The target was protein activator of interferon induced protein kinase EIF2AK2, possibly just one domain of it, with this sequence: MQSTPFSGFCSLGKMITAKPGKTPIQVLHEYGMKTKNIPVYECERSDVQIHVPTFTFRVTVGDITCTGEGTSKKLAKHRAAEAAIHILKANASI

The starting binder was an antibody Fv: VH: EVQLQQSGPELVKPGASVKISCKASGYTFTSHFMNWVKQSHGKNLEWIGLINPGNGKTRYNQKFKGKATLTVDKSSRTAYMELLSLTSEDSAVYYCARDLSYNFILDVWGAGTTVTVSS VL: DIQMTQTTSSLSASLGDRVTISCRASQDILNLLHWYQQKPDGTVNLLIFYASTLGSGVPSRFSGSGSGTDYSLTISNLEQEDIATYFCQQSLSLSLTFGGGTKLEIK

Predicted complex (target, then binder):
Amino acid sequence: MQSTPFSGFCSLGKMITAKPGKTPIQVLHEYGMKTKNIPVYECERSDVQIHVPTFTFRVTVGDITCTGEGTSKKLAKHRAAEAAIHILKANASI
Amino acid sequence: EVQLQQSGPELVKPGASVKISCKASGYTFTSHFMNWVKQSHGKNLEWIGLINPGNGKTRYNQKFKGKATLTVDKSSRTAYMELLSLTSEDSAVYYCARDLSYNFILDVWGAGTTVTVSS
Amino acid sequence: DIQMTQTTSSLSASLGDRVTISCRASQDILNLLHWYQQKPDGTVNLLIFYASTLGSGVPSRFSGSGSGTDYSLTISNLEQEDIATYFCQQSLSLSLTFGGGTKLEIK
């Protein structure tokens, strides 16, 4: 079955980074698997009045909610995950 | 209603120390970080540090290490900040502020405690 | 530390105006940017978090935008109660840091 708890008004896409190692999406997913706080992503469209489309993704992991914005869904999701990772790293030391 | 009630103004002499309090109500005290913020000259805001009331762990702005000590008393739902070896540069308004959800967003602030250091 | 810069320290506007307050970070802060309002009596309220999310109970005339290093707070239809000093804050790294503030006055 391909149904996912991450459904929203925009379909979720898979983000791929050109960098070696793991993408922020992969890192956050592994963290979620270990902590039983699976990341939930929601994609939001920009206002149609914006000259260049801007996409906003919101990610929720446990108690943490972050957003990311970009000119593509891929970039917006990637940036949301990066933000969440920074918060979780800082939180873990406390 | 979530509230942070801070202790009253302090007038102290150089070289002394002061301990100010921040009593929390209306939420689960141990489920949010408590932050402290200094406001100088009615304008500049500086983050001093935070404490996790659940386990007592702290993080400090490096500038305030040795100046400020953060503690909590879980039974009274009160956070404390002690300022040591006071100088005129420590004269400021000091705020406690809780975080929203372990995410370093300061969603509820106390009314502030004015500390005046004068000889 | 990440430096937050609000180049406009004081701003005057008329009731009903649209006002924009700018904040610049010394590096990309990944939308981990929050806005606070400090009233003249010292009361501090969270307005916007994660660059664009409206805080609880905050009037819809407030909005936030930006990404990367450049962020803005916009107040549409300025009201008398909006007399305050506005601060941005980053939470990408500890220590948390604030902009220098922008004091808004009504002409």

The site covered a target helix, including E82, A83, H86, I87, A90, N91 and S93, and a neighboring stretch from D63 to E69, most of it strand. In the starting design, VH surrounded I94, the last residue of the target sequence, while VL lay across the helix and strand. Binder residues are marked VH or VL and numbered sequentially along each chain, and unmarked residues belong to the target. The structures and every effect on binding came from a model's predictions, and none was measured. Each trial was compared with the baseline, the best design up to that point.

Trial 1 made two replacements in VH, R to G at position 59 and F to T at position 104. The arginine had hydrogen-bonded to S93 and touched I94, and the phenylalanine had rested against A90 and I94. Predicted binding was greatly reduced, and the model could not place the antibody reliably. Both replacements removed bulk around I94, which may have left that end of the site unsupported, but their effects could not be separated.

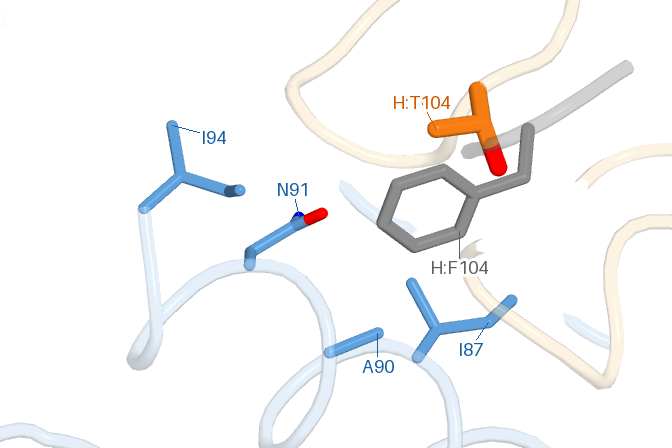
VH F to T at position 104 near I87, A90, N91 and I94, with the old side chain gray, the new one orange and target residues blue. Throughout, dashed lines are the polar contacts of just the one model drawn; only those that persist from model to model count as bonds in the text.

Trial 2 combined R to N at VH position 59 with L to W at VL position 30, where the leucine had lain against E82 and A83. This variant was expected to be a much weaker binder, and its placement was too uncertain to yield contacts. Tryptophan may have crowded the helix, or asparagine may have been too short to reach S93.

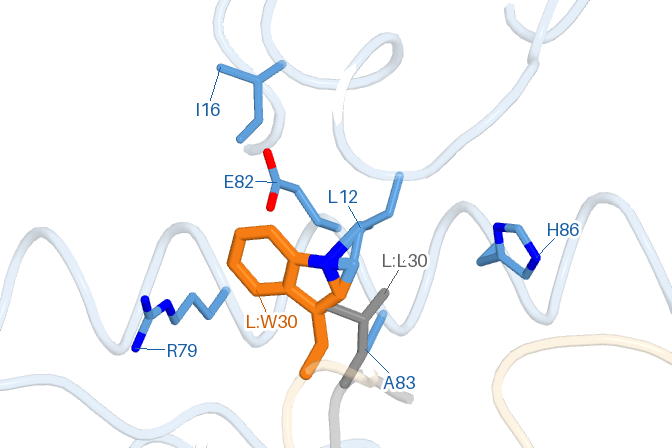
VL L to W at position 30, with R79, E82, A83 and H86.

Trial 3 changed the same two residues, with R to P at VH position 59 and L to I at VL position 30. The pair was expected to hurt. VH P59 still touched I94 but offered no hydrogen bond to S93, and VH N52 lost its bond to the I94 backbone. VL I30 kept the helix contacts and added H86, so the lost polar contacts were a plausible cause, though neither replacement was tested alone.

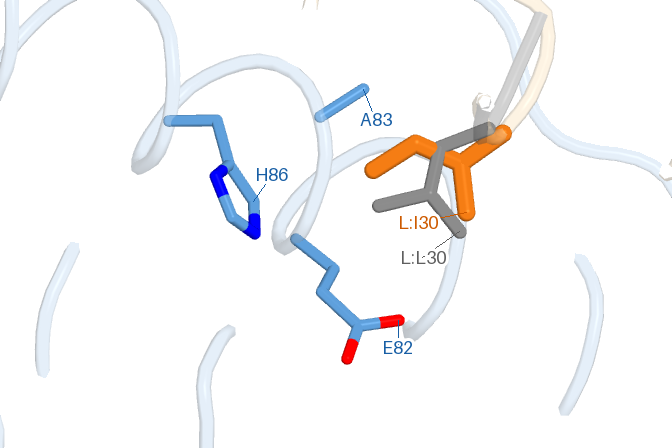
VL L to I at position 30 beside E82, A83 and H86, with the old binder laid onto the new pose.

Trial 4 was Y to F at VL position 50, in CDR-L2. The tyrosine had lain against T65, C66 and I87 and hydrogen-bonded to the T65 backbone, while its own backbone bonded to T67. Predicted binding was essentially unchanged, and the baseline stayed. Phenylalanine kept the packing without either hydrogen bond, suggesting that the tyrosine hydroxyl had contributed little overall.

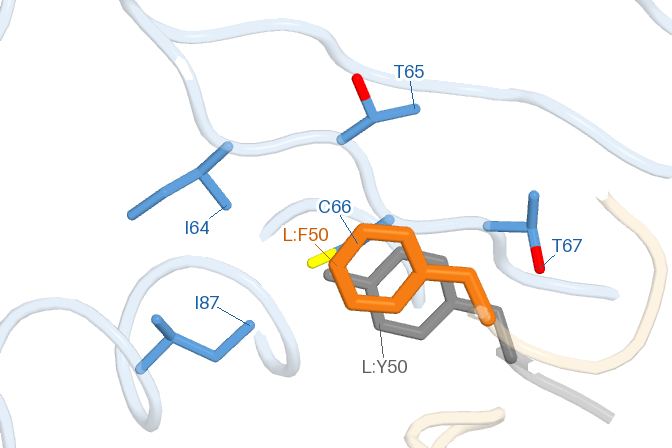
VL Y to F at position 50, with T65, C66, T67 and I87.

Trial 5 replaced F with L at VH position 33, a CDR-H1 residue that had pressed against I94. The change was computed to be neutral and was not kept. Leucine only grazed N91 and I94, and VH N52 and VH N55 lost their bonds to the I94 backbone, although VH N52 now leaned on that residue. The original arrangement around I94 appeared to be dispensable.

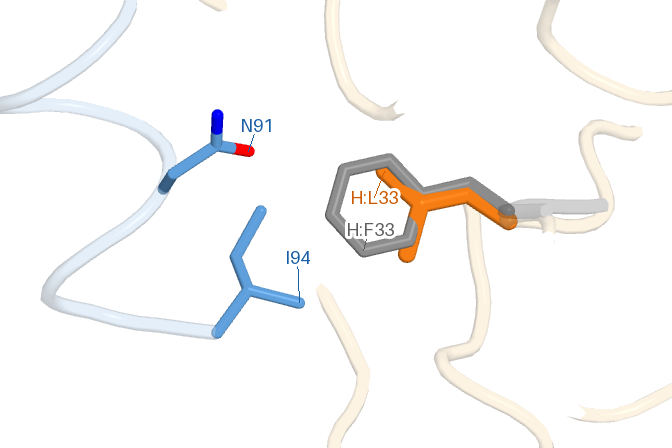
VH F to L at position 33, with N91 and I94.

Trial 6 paired Y to R at VH position 102, in CDR-H3, with Y to F at VL position 50. VH Y102 had touched N91 and bonded to it through its own backbone, and VL Y50 had spanned the strand and I87. The pair was computed to be favorable and became the baseline. VH R102 kept only the backbone bond to N91, VL F50 kept its packing and the bond to T67, and VH N55 lost its bond to I94. Since the VL replacement had been neutral alone, the arginine probably made the difference, but the contacts did not show how.

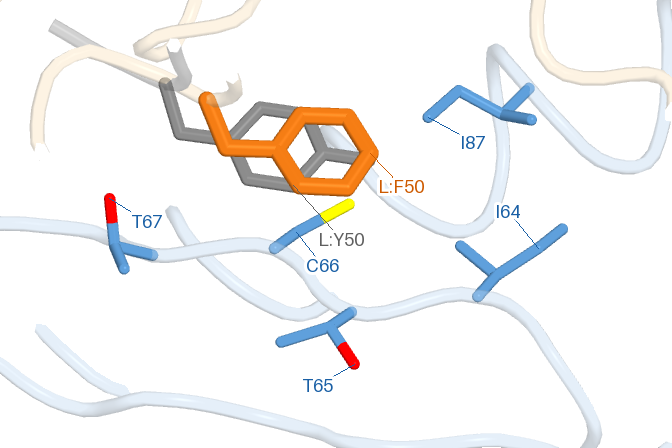
VL Y to F at position 50, with the strand from I64 to T67 and with I87.

Trial 7 introduced N to M at VH position 55 and L to D at VL position 30. The asparagine had only brushed I94, while the leucine had covered E82 and A83. By the model, the variant was far less likely to bind, and no dependable complex emerged. Aspartate would have put a negative charge beside E82 and removed a nonpolar contact, a reasonable explanation, although the methionine could not be excluded.

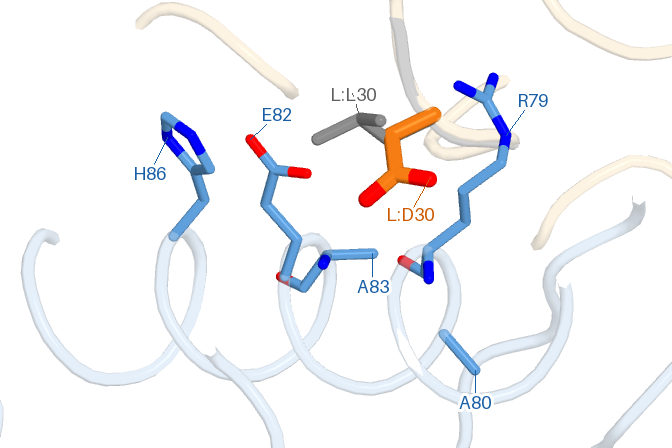
VL L to D at position 30 near R79, E82, A83 and H86, with the variant laid onto the earlier design's pose.

Trial 8 was N to R at VL position 31, in CDR-L1, where the asparagine had hydrogen-bonded to T67. Predicted binding was improved, and the replacement was carried forward. Arginine extended along G68 and E69 and formed a salt bridge with E69. VH N103 also gained a bond to the D63 backbone, while VL D28 lost its salt bridge with R79. A long, positive side chain probably suited this spot because it could reach an acidic partner farther along the strand.

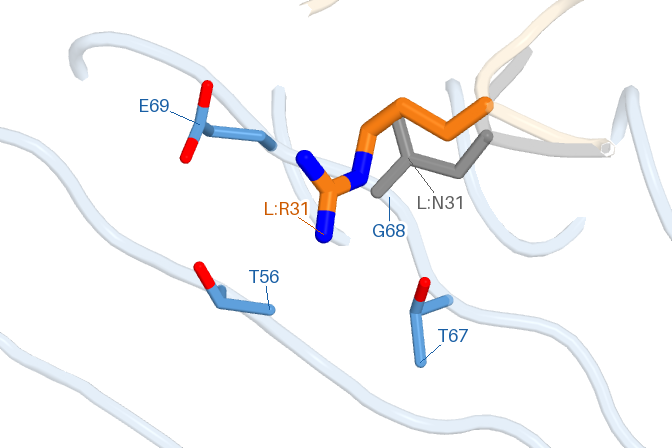
VL N to R at position 31, with T56, T67, G68 and E69.

Trial 9 made two VL replacements, L to Y at position 30 and F to Y at position 50. The leucine had been touching E82, A83 and H86, and the phenylalanine T65, C66 and T67. The result was expected to be a weaker binder. VL Y30 met the same helix residues and VL Y50 regained the bond to the T65 backbone, but VH N103 lost its bond to D63. Tyrosine and phenylalanine had been interchangeable at VL position 50 earlier, so suspicion fell on the bulkier residue at VL position 30.

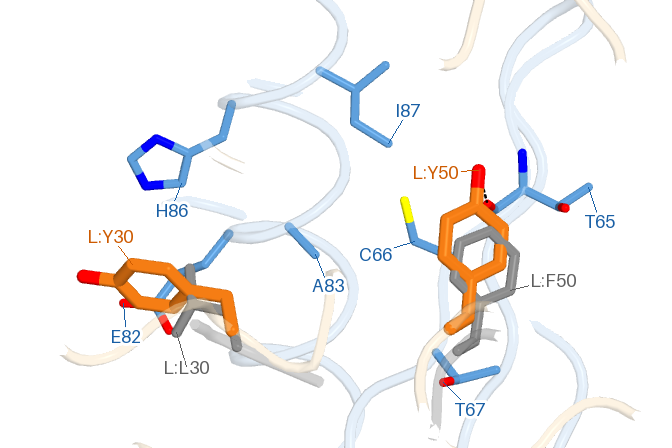
VL L to Y at position 30 and F to Y at position 50, with T65 to T67, E82, A83, H86 and I87.

Trial 10 changed F to Y at both VH position 33 and VH position 104. The first ring had contacted N91 and I94, and the second I87, A90, N91 and I94. Together the replacements were expected to help, and both entered the baseline. Each tyrosine kept that packing and hydrogen-bonded to N91, with VH Y104 also bonding to its backbone. VH R102 gained a salt bridge with D63. Adding hydroxyls likely suited a surface where a polar amide sat among nonpolar residues, though neither tyrosine could be credited alone.

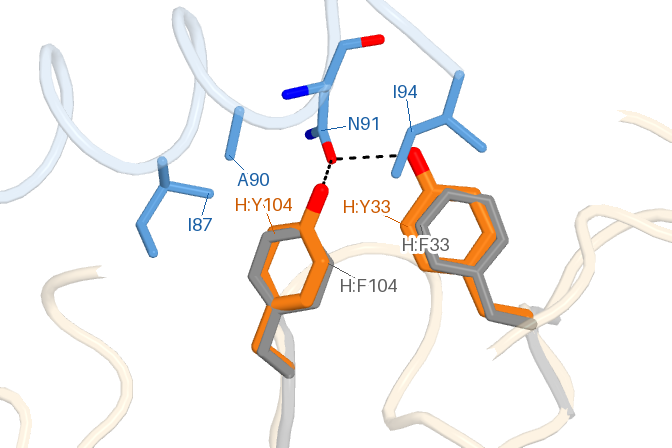
VH F to Y at positions 33 and 104, with I87, A90, N91 and I94.

Trial 11 was N to Y at VH position 103. The asparagine had bonded to the backbone of D63 and T65 and rested on I64. This replacement was computed to be unfavorable. Tyrosine kept those interactions and added packing with T65, but its neighbors lost contacts: VH S101 with D63, VH Y104 with I87 and VH Y33 with N91. The larger ring probably disturbed the fit of the surrounding loops.

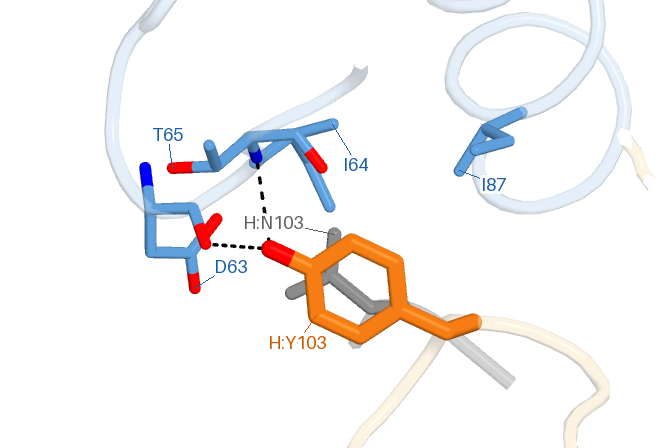
VH N to Y at position 103, with D63, I64, T65 and I87.

Trial 12 replaced R with Q at VH position 59, which had bonded to S93 and touched I94. The model found the variant about as likely to bind, so arginine stayed. Glutamine reproduced both contacts, suggesting that a long hydrogen-bonding side chain was sufficient here without a positive charge.

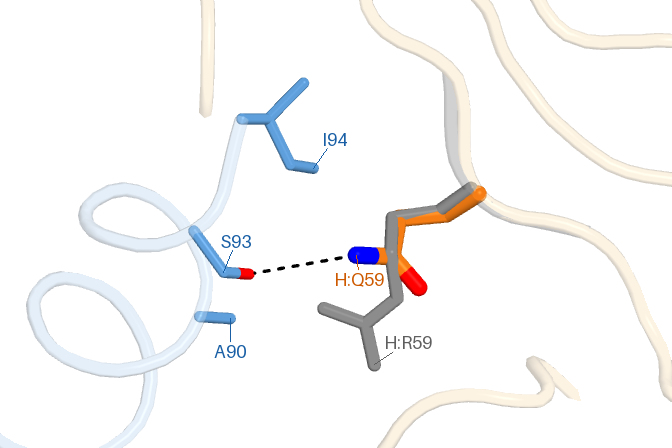
VH R to Q at position 59, with A90, S93 and I94.

Trial 13 was F to N at VL position 50. The ring had lain along T65, C66 and T67, with a bond from its backbone to T67. The variant was expected to be a stronger binder and became the baseline. Asparagine kept the bond and contact with T67 and added a bond to the T65 backbone, while VL T53 lost one to R58. Tyrosine had also bonded to T65 without benefit, so the advantage may have come from making that bond with a compact side chain that fitted the strand more closely.

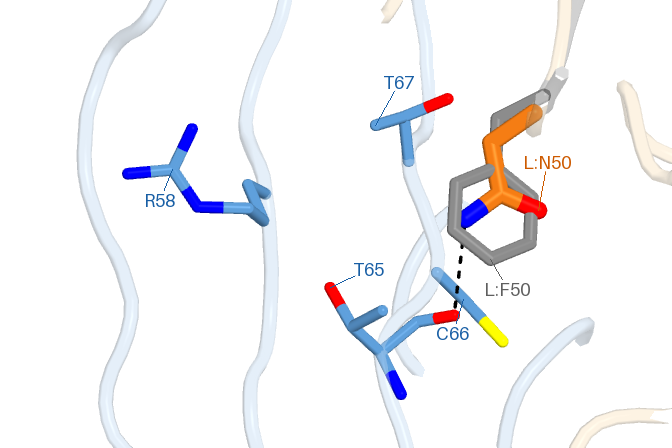
VL F to N at position 50, with R58, T65, C66 and T67.

Trial 14 combined Y to A at VH position 104 with L to R at VL position 32. The tyrosine had bonded to N91 and covered the helix from I87 onward, and the leucine had touched A83 and I87. Predicted binding was about the same, and neither was kept. VH A104 retained only a faint contact with I87, whereas VL R32 preserved the leucine's contacts, added C66 and bonded to the T65 backbone. A gain in VL may have offset a loss in VH, or both changes may have mattered little.

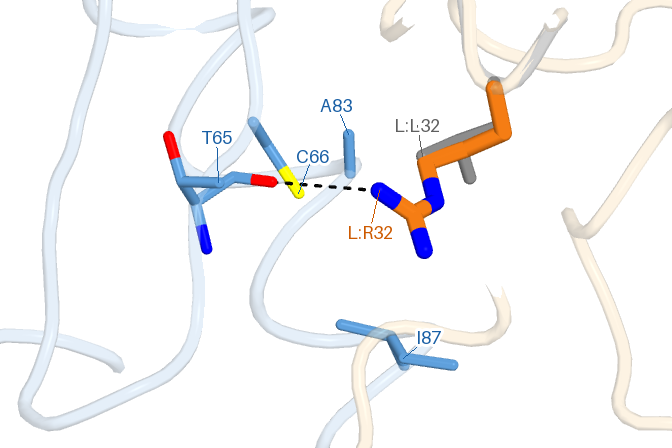
VL L to R at position 32, with T65, C66, A83 and I87.

Trial 15 made the replacements K to R at VH position 57 and S to T at VL position 52. The lysine had leaned on I94, and the serine had just grazed E44. The pair was expected neither to help nor to hurt, leaving the baseline in place. VH R57 still touched I94 and added a bond to the S93 backbone, while VL T52 made no lasting contact. These conservative changes at the rim apparently counted for little.

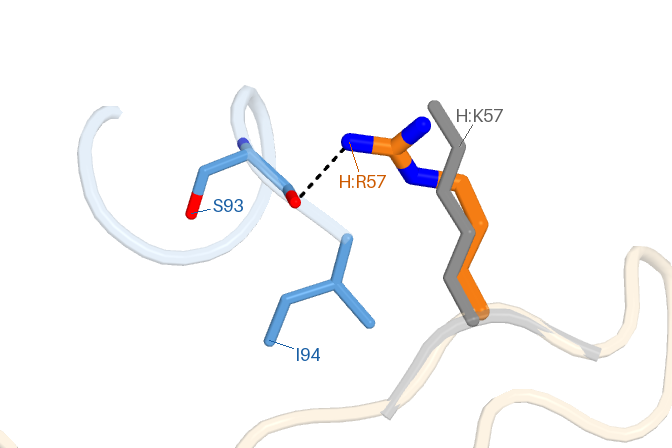
VH K to R at position 57, with S93 and I94.

Trial 16 paired R to Q at VH position 59 with L to Y at VL position 32. The arginine had bonded to S93, and the leucine had sat against A83 and I87. The combination was computed to be strongly unfavorable. VH Q59 touched I94 without bonding to S93. VL Y32 bonded to the A83 backbone and added H86, but VL L30 lost E82 and A83, and VH Y104 lost its bond to the N91 backbone. Glutamine had been neutral on an earlier baseline, which pointed toward the tyrosine. Its rigid ring may have displaced neighbors where a flexible arginine had been accommodated.

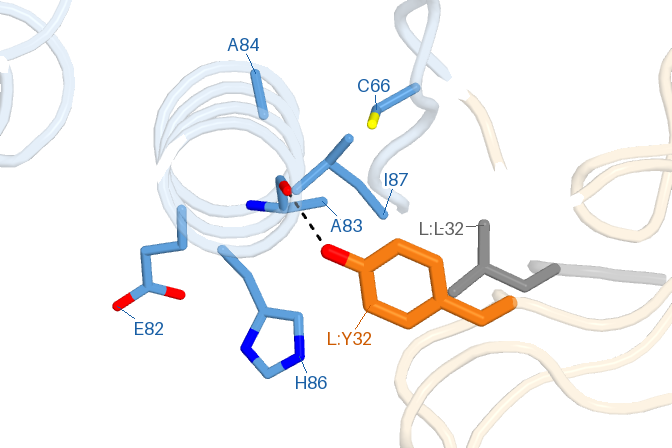
VL L to Y at position 32, with C66, E82, A83, H86 and I87.

Trial 17 was L to F at VH position 50, another residue lying against I94. Predicted binding held steady, and the leucine was retained. Phenylalanine also contacted I94. VL gained contacts with E44, H86 and A90, while VH Y33 and VH Y104 gave up some with N91 and I94, so the shifts may have cancelled.

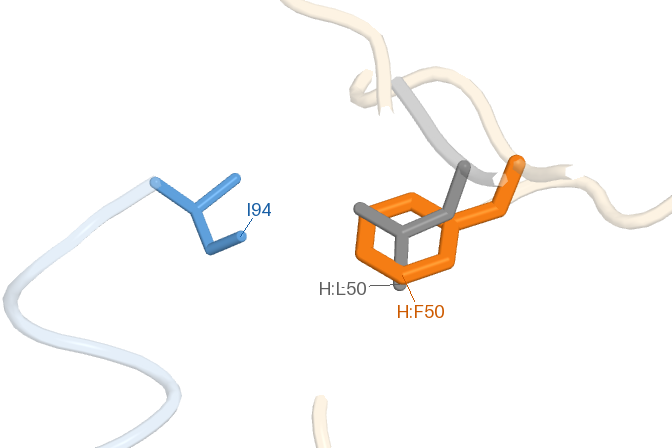
VH L to F at position 50, with I94.

Trial 18 replaced Y with T at VH position 33, where the tyrosine had bonded to N91 and touched N91 and I94. The change was computed to be neutral and was not adopted. Threonine hardly reached I94, and the salt bridge between VH R102 and D63 disappeared. As with leucine earlier, the result suggested that this position did not need a ring.

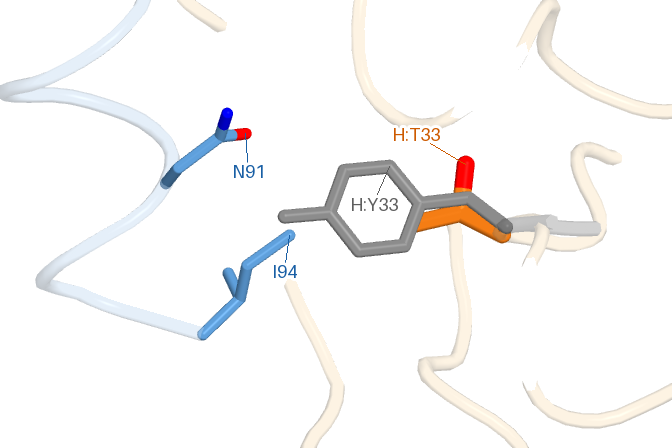
VH Y to T at position 33, with N91 and I94.

The best design overall came from trial 13 and was expected to be a much stronger binder than the start, with a confidently modelled interface. It carried Y33, R102 and Y104 in VH and R31 and N50 in VL: VH: EVQLQQSGPELVKPGASVKISCKASGYTFTSHYMNWVKQSHGKNLEWIGLINPGNGKTRYNQKFKGKATLTVDKSSRTAYMELLSLTSEDSAVYYCARDLSRNYILDVWGAGTTVTVSS VL: DIQMTQTTSSLSASLGDRVTISCRASQDILRLLHWYQQKPDGTVNLLIFNASTLGSGVPSRFSGSGSGTDYSLTISNLEQEDIATYFCQQSLSLSLTFGGGTKLEIK

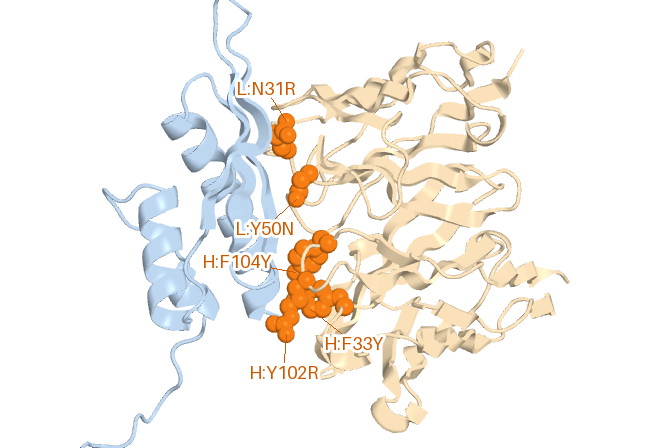
The final complex, with the target pale blue, the binder pale orange and side chains that differ from the start as orange spheres.

The predictions favored a binder that met the target's strand with polar side chains and its helix with modest nonpolar ones. The clearest preferences were for a long, positive residue at VL position 31 to reach E69 and compact amides at VL position 50 and VH position 103 to bond with the backbone of D63 and T65. Arginine at VH position 102, near D63, was probably favorable too. Leucines at VL positions 30 and 32 suited the helix from E82 to I87.

Around N91 and I94, the predictions favored tyrosines at VH positions 33 and 104 as a pair, although neither proved indispensable, and a long hydrogen-bonding residue at VH position 59 for S93. They argued against a bulky ring at VH position 103 and, on evidence from paired replacements only, against rings at VL positions 30 and 32, an acid beside E82 and short residues at VH position 59.